# Fitting a minibinder to a Corynebacterium PRD protein

Nonpolar side chains favor being covered, while charged ones need water or a polar partner. A binder for the PRD domain-containing protein from Corynebacterium has to satisfy both kinds, because this mostly helical site sets leucines and valines beside arginines and glutamates. Nothing here has been tested at the bench: all structures and effects on binding are computed.

Target sequence, possibly one domain of the protein: MDFDLPAVEAVAITLHLVNAGLRQGDLTDTYLMTGVFSQLFEIIEQSYGITVPRESVTAARFITHLRYLFVRARQGTQLQEGMVVLNRSLQLEHPEAIACAGRLAAVLSLRLGQPLTDDEVAYLALHIARLVG

Starting binder, with 82 residues and three helices: NRSAEEVARELIRKALRAADYLDEYLEASKSGDDGRKPRVEYARFAGELIEEAIEFAQALADENGNPEELRALLRFFFDFLF

Backbone model:
């Protein structure tokens, strides 16, 4: 398959794939991870003093990306590009999200039996910023 | 002319705006709405994100060149959006 598409067409394909994934029940996860997701949402809610609607698309996409993180960690392929400038810029732009991501990372590290890399913490922070924004 | 840090900050802003419009589009789809406005805005910010990622990679190359940094950046934001 040729993926050398214009940006607009790539975006349309992306929207189609994400929408298809949502309709196929990405919201219905295995029992194994349900308690972890609930705990992470509680940490975010307490950190920001908000309520996160668990049935929202935003929450569903957050869960999807947590699953990607779990897969990477279990396969030994955590994000580790050393994107120092990006990570520092994220700390400057969203310091509360980085702090919250650190709290999530502490929980996730225990569940996974390994520490999360700085790039994975930045990835979490970006998703937290999306979720609470 | 922009520093890598300035480009990175704008990249973060555009990625978050694209993600917000994607979520809005997907919420509209759940309600049977066609979601035209958020879909168009998503496409715009996603396109700008790609342009900023190229600028970021160029700024990093000018400071301490590494072509793998563009690939890593695109993978990072691709994984973030999708």
């Amino acid at each position: 398959m040729d993926f050398d598409l214009p940006a607009v067409e790539a975006v349309a394909i992306t929207l189609h794939l994400v929408n298809a994934g949502l309709r196929q029940g990405d919201l219905t996860d295995t029992y194994l991870m349900t308690g972890v997701f609930s705990q992470l949402f509680e940490i975010i809610e307490q950190s920001y003093g908000i309520t996160v609607p668990r049935e929202s698309v935003t929450a569903a996409r957050f869960i999807t990306h947590l699953r990607y993180l779990f897969v990477r960690a279990r396969q030994g392929t955590q994000l580790q590009e050393g994107m120092v400038v990006l990570n520092r810029s994220l700390q400057l732009e969203h310091p509360e999200a980085i702090a919250c991501a650190g709290r999530l990372a502490a929980v996730l590290s225990l569940r996974l039996g390994q520490p999360l890399t700085d790039d994975e913490v930045a990835y979490l922070a970006l998703h937290i910023a999306r979720l609470v924004g | 002319n922009r520093s890598a840090e300035e480009v990175a900050r704008e990249l973060i802003r555009k990625a978050l705006r694209a993600a917000d419009y994607l979520d809005e589009y997907l919420e509209a789809s759940k309600s049977g709405d066609d979601g035209r406005k958020p879909r168009v805005e998503y496409a715009r910010f996603a396109g700008e994100l790609i342009e900023e990622a190229i600028e970021f990679a160029q700024a990093l190359a000018d400071e301490n060149g590494n072509p793998e940094e563009l690939r890593a950046l695109l993978r990072f934001f691709f994984d973030f959006l999708f």

Each step makes one swap in the binder and compares the result with the baseline, the best design so far.

## Step 1: L22N

Q: Is L22N predicted to undermine what the baseline already does well?

A: Yes, predicted binding weakens. In the binder's first helix, L22 rests against target L15 and R61, whereas asparagine only grazes target R61 and R130. The binder shifts, gaining contacts with target S89 and L92 but losing others, including the hydrogen bond from its D23 to target T58. A polar amide is probably a poor substitute for leucine's nonpolar surface.

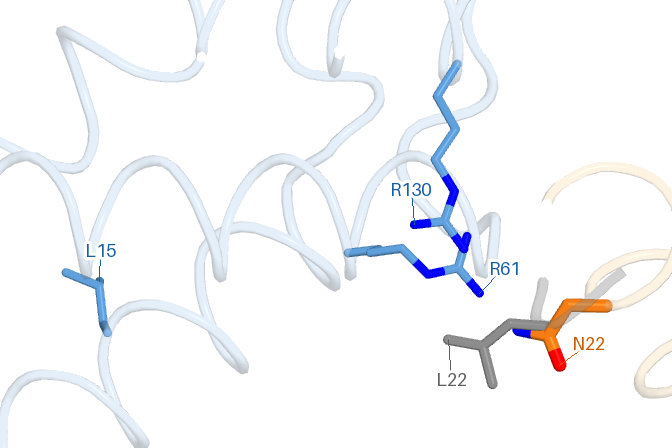
L22N near target L15, R61 and R130, with the old side chain in gray, the new one in orange and target residues in blue. Throughout, dashed lines are the polar contacts of just the one model drawn; the text counts only contacts that most of the models share.

## Step 2: L16Q

Q: What's the predicted binding outcome of L16Q?

A: A reduction. Binder L16, also in the first helix, nestles among target H94, L126, A129 and R130. Glutamine keeps L126 and R130 and forms a hydrogen bond to H94, but loses A129. The new bond apparently does not make up for leucine's fit. The baseline stands.

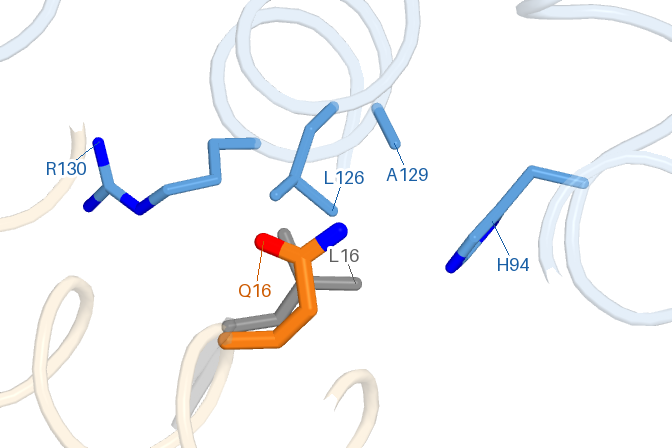
L16Q among target H94, L126, A129 and R130.

## Step 3: L11M

Q: How would you characterise the predicted binding outcome of L11M?

A: Improved binding, and M11 joins the baseline. Neither side chain makes lasting contact with the target from this first-helix position. Elsewhere, binder E5, R9 and R13 gain contacts with target S89, L92 and E93, respectively, while contacts with target L86, L79 and R61 are lost. Methionine may alter how the helix sits, but the contacts do not directly explain the gain.

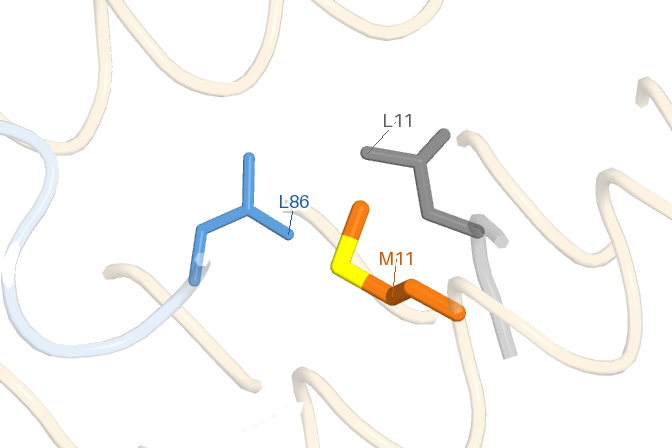
L11M, shown with target L86.

## Step 4: L16N

Q: Does L16N undermine the baseline's predicted binding?

A: Yes, severely. Where binder L16 sits among target H94, L126, A129 and R130, the asparagine variant yields no reliable bound structure, so its contacts cannot be read. Asparagine is polar like glutamine but shorter, and plausibly fills this pocket even less well.

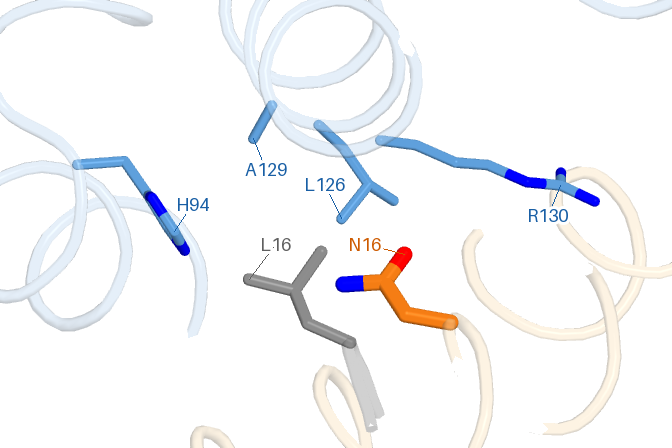
L16N at the site formed by target H94, L126, A129 and R130.

## Step 5: L26A

Q: What's the expected effect of L26A on binding?

A: A reduction, so leucine stays. Binder L26, late in the first helix, leans on target V57. Alanine still touches that valine, but binder D23 stops doing so. A lone methyl group probably covers this nonpolar spot less fully, even though its contact survives.

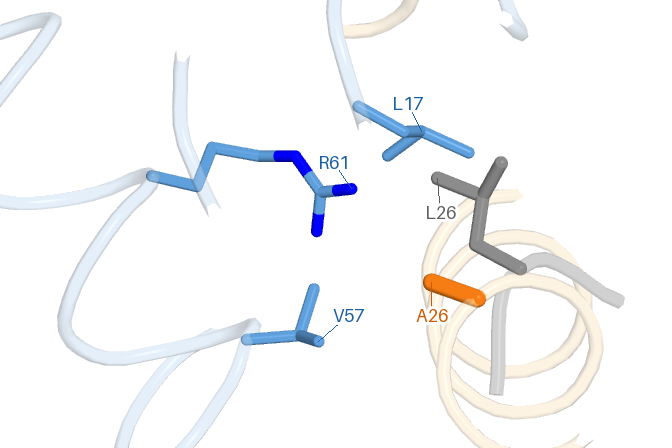
L26A with target L17, V57 and R61.

## Step 6: A4I

Q: How would you describe predicted binding after A4I?

A: Impaired. At the start of the binder's first helix, A4 only brushes target V85. Isoleucine settles against it, and binder F77 gains contact with target L126. Both look like sensible nonpolar pairings, so the contacts leave the decline unexplained. The swap is dropped.

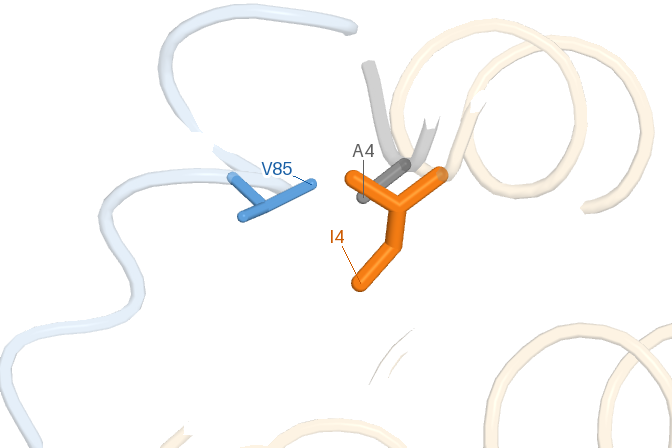
A4I beside target V85.

## Step 7: I50R

Q: Is I50R expected to undermine the baseline's hold on the target?

A: No, it builds on it in the prediction, and R50 is carried forward alongside M11. In the binder's second helix, I50 has no stable target partner. Arginine lies against target F3 and forms a salt bridge with target D4, a pairing suited to its long carbon stem and positive tip. Binder L22, Y25 and L26 also gain contacts with target V11, V8 and A12, respectively. The benefit may therefore include a better fit along the target's N-terminal stretch.

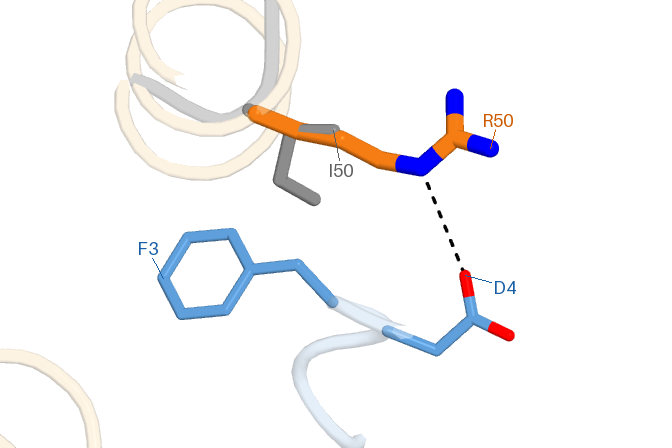
I50R with target F3 and D4.

## Step 8: F78K

Q: What's the predicted binding outcome of F78K?

A: No meaningful shift, and the baseline keeps F78. From the binder's third helix, phenylalanine skims target D4, L5 and P6. Lysine skims these and F3, without forming a salt bridge to D4. Contacts elsewhere come and go: binder L49, for instance, picks up target L5 as binder A46 and F82 lose it. Position 78 seems too loosely engaged for this change of chemistry to matter.

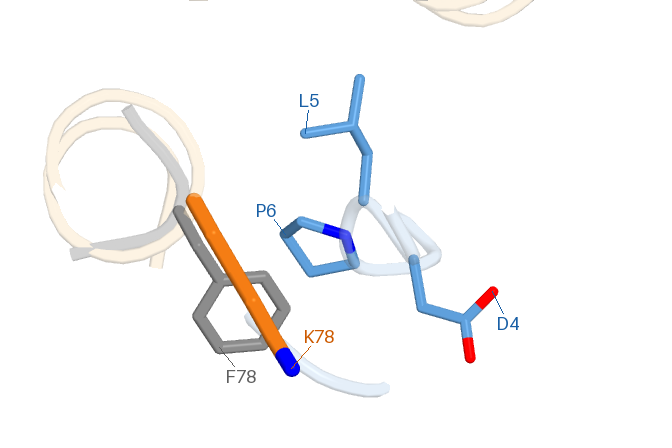
F78K near target D4, L5 and P6.

## Step 9: R50Q

Q: How would you characterise the modelled effect of R50Q?

A: Impaired binding, so arginine stays. Glutamine, shorter and neutral, keeps neither binder R50's contact with target F3 nor its salt bridge to target D4. Binder contacts with target V8, V11 and A12 also lapse, though binder E69 gains one with target V84. This supports arginine as an anchor, without separating the value of its charge from that of its reach.

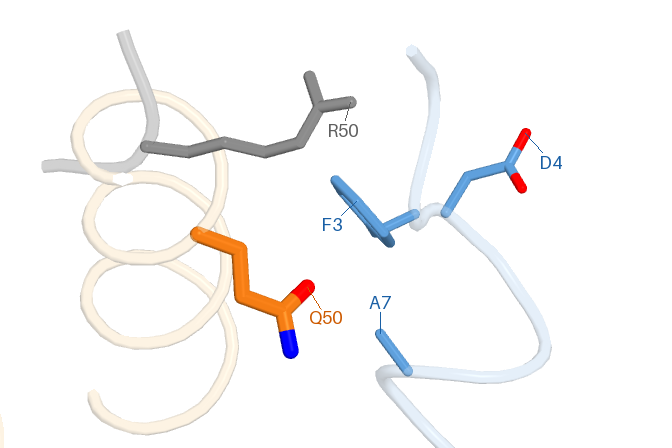
R50Q with target F3, D4 and A7.

## Step 10: L26A

Q: Does L26A undermine the present baseline's predicted binding?

A: Yes, by a wide margin. Binder L26 now touches target A12 as well as V57, and with alanine no dependable pose emerges. The penalty is larger than in step 5, perhaps because leucine now links two parts of the target. The cost of a swap can depend on the design around it.

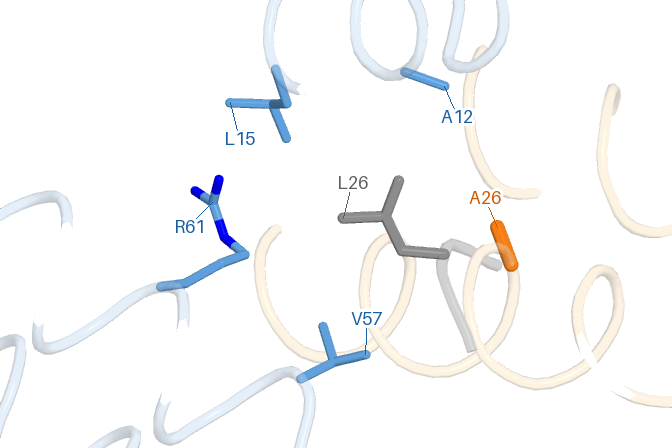
L26A, with the variant overlaid on the earlier design's pose, near target A12, L15, V57 and R61.

## Step 11: L60I

Q: What's the expected binding outcome of L60I?

A: No meaningful shift, and leucine is retained. Binder L60, in the second helix, has no persistent target contact in this baseline, and isoleucine just reaches target V85. Binder F78 gains contact with target P6, while binder A53 loses target F3. Exchanging similar nonpolar side chains at the margin of the interface seems to cost little.

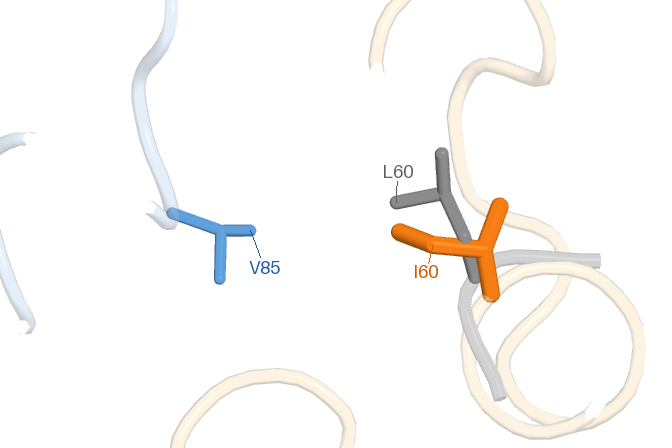
L60I beside target V85.

## Step 12: L22N

Q: How would you describe predicted binding with L22N on this baseline?

A: Greatly impaired. Binder L22 now lies against target V11, and asparagine meets target L15 instead. Some new contacts form, but binder Y25 loses target V8, binder L26 loses target A12, and the hydrogen bond from binder D23 to target T58 disappears, as in step 1. Together, the two steps suggest that leucine helps seat this part of the helix on nonpolar target residues.

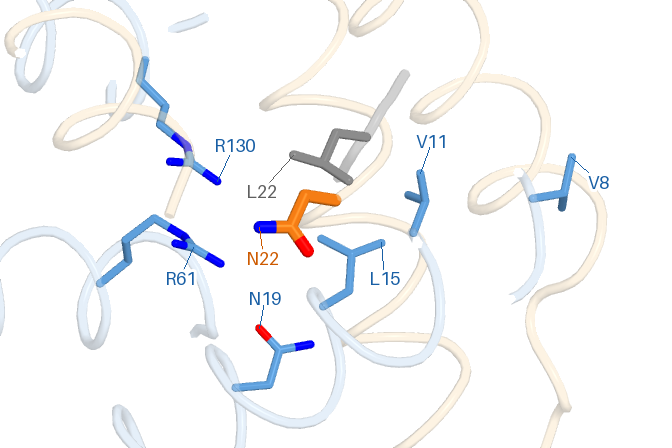
L22N with target V8, V11, L15, N19, R61 and R130.

## Step 13: Y42F

Q: Is Y42F predicted to undermine what the baseline does well?

A: No, it keeps pace in the prediction, and the baseline is unchanged. In the binder's second helix, Y42 touches target V8 and hydrogen-bonds to the backbone of target P6. Phenylalanine lacks the hydroxyl for that bond and rests on target V11 instead. Binder Y25, L26 and R39 also lose contacts with target V8 or A12. The hydrogen bond appears dispensable, perhaps because the ring finds another nonpolar partner.

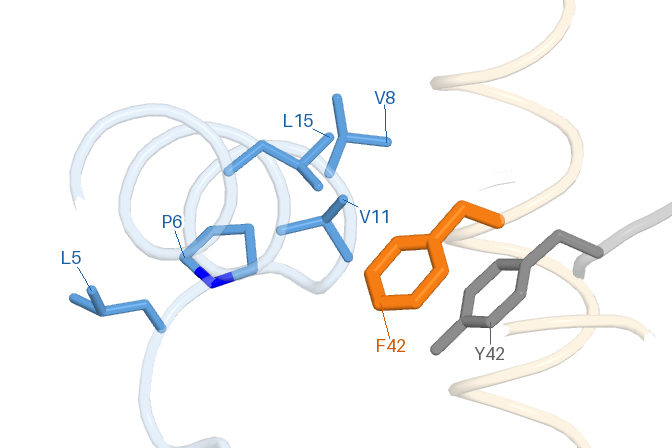
Y42F with target L5, P6, V8, V11 and L15.

## Step 14: L16I

Q: What's the modelled binding outcome of L16I?

A: A reduction, so L16 remains. Isoleucine keeps the binder's contacts with target H94 and L126 but misses A129 and R130. Elsewhere, binder L22 gains target R61, and binder F82 trades target L5 for T14. Isoleucine matches leucine in size and nonpolar character but branches closer to the backbone, which suggests that this pocket selects for shape too.

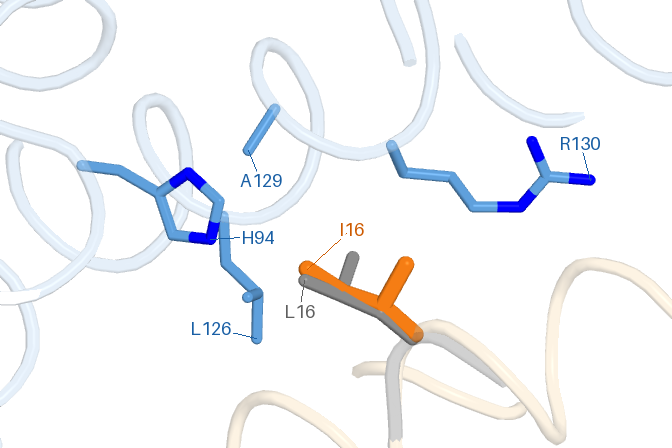
L16I among target H94, L126, A129 and R130.

## Step 15: E5Y

Q: How would you characterise the predicted binding outcome of E5Y?

A: Impaired binding. Near the start of the first helix, binder E5 touches target R88 and L92, forms a salt bridge with R88 and makes a backbone hydrogen bond to target S89. Tyrosine keeps that hydrogen bond and still touches R88, but loses the salt bridge and L92. Binder D79 also loses its backbone bond to target H65. A neutral ring probably suits the arginine less well than a carboxylate does, and glutamate stays.

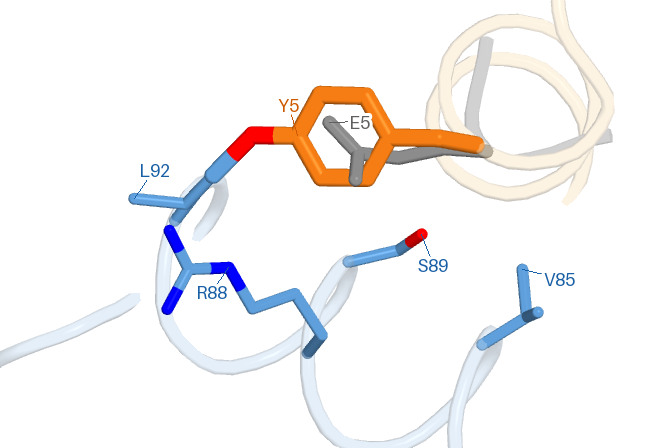
E5Y with target V85, R88, S89 and L92.

## Step 16: I54V

Q: Does I54V undermine the baseline's expected binding?

A: No, it keeps pace, and isoleucine is kept. Binder I54, in the second helix, touches target M1, while the smaller valine finds no regular partner. This nonpolar contact at the very tip of the target chain seems to contribute little.

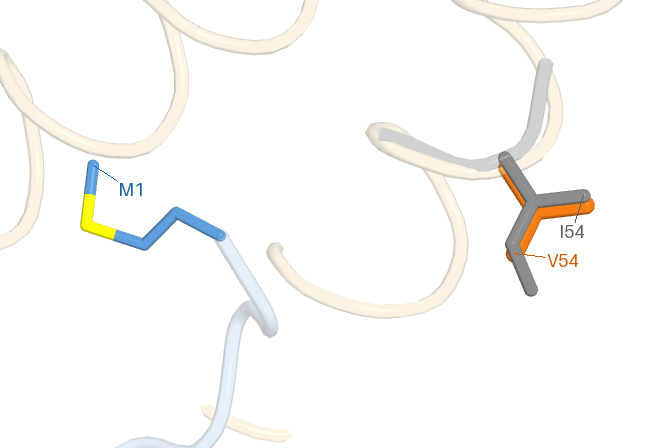
I54V near target M1.

## Step 17: E5M

Q: What's the predicted binding outcome of E5M?

A: A reduction, and the baseline stands. Like tyrosine, methionine keeps the contact with target R88 and the backbone bond to target S89, but gives up the salt bridge and target L92. Binder L22, Y25 and L26 also move from target V11, V8 and A12 toward L15 and N19. Two differently shaped neutral side chains fall short, which points to glutamate's charge, although the lost L92 contact may matter too.

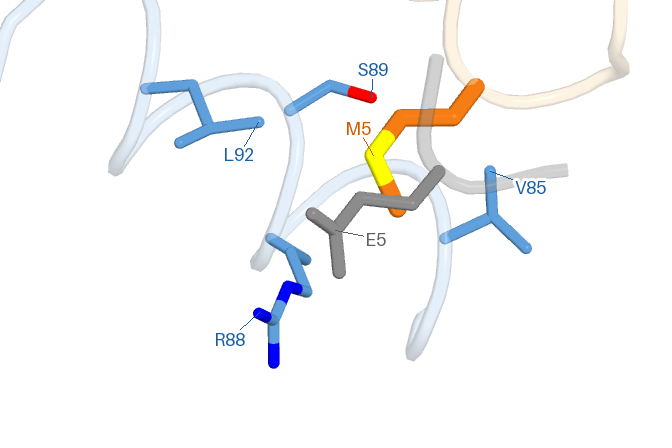
E5M with target V85, R88, S89 and L92.

## The resulting design

The best design carries L11M and I50R. It is predicted to bind far better than the starting binder, and its interface is modelled with confidence.

Final sequence: NRSAEEVAREMIRKALRAADYLDEYLEASKSGDDGRKPRVEYARFAGELREEAIEFAQALADENGNPEELRALLRFFFDFLF

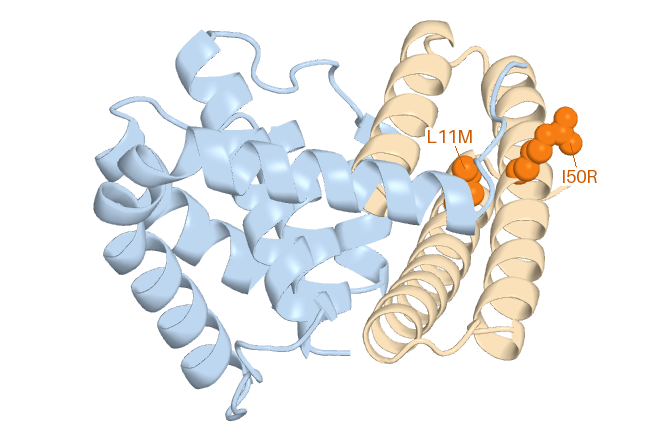
The whole final complex, with the target in pale blue, the binder in pale orange and the side chains that differ from the start as orange spheres.

## What this target wants

The predictions favor leucines along the binder's first helix: L16 among target H94, L126, A129 and R130, L22 on target V11, and L26 across target A12 and V57. They also favor long side chains whose charge complements the target, with binder E5 at target R88 and binder R50 at target D4 and F3. Methionine is preferred to leucine at binder position 11, apparently for indirect reasons.

The modelled interface also includes salt bridges from binder D23 to target R61 and R130, and from binder R9 and R13 to target E93. Binder F76, F77 and F80 gather around target L126. No swap tests these residues, so their individual worth is unknown.

The predictions argue against polar amides at binder positions 16 and 22, isoleucine at 4 or 16, alanine at 26, and neutral replacements at 5 or 50. The swaps tried at 42, 54, 60 and 78 make little predicted difference. Overall, they favor well-shaped nonpolar side chains in the middle of the first helix, supported by matched charges on either side of the site.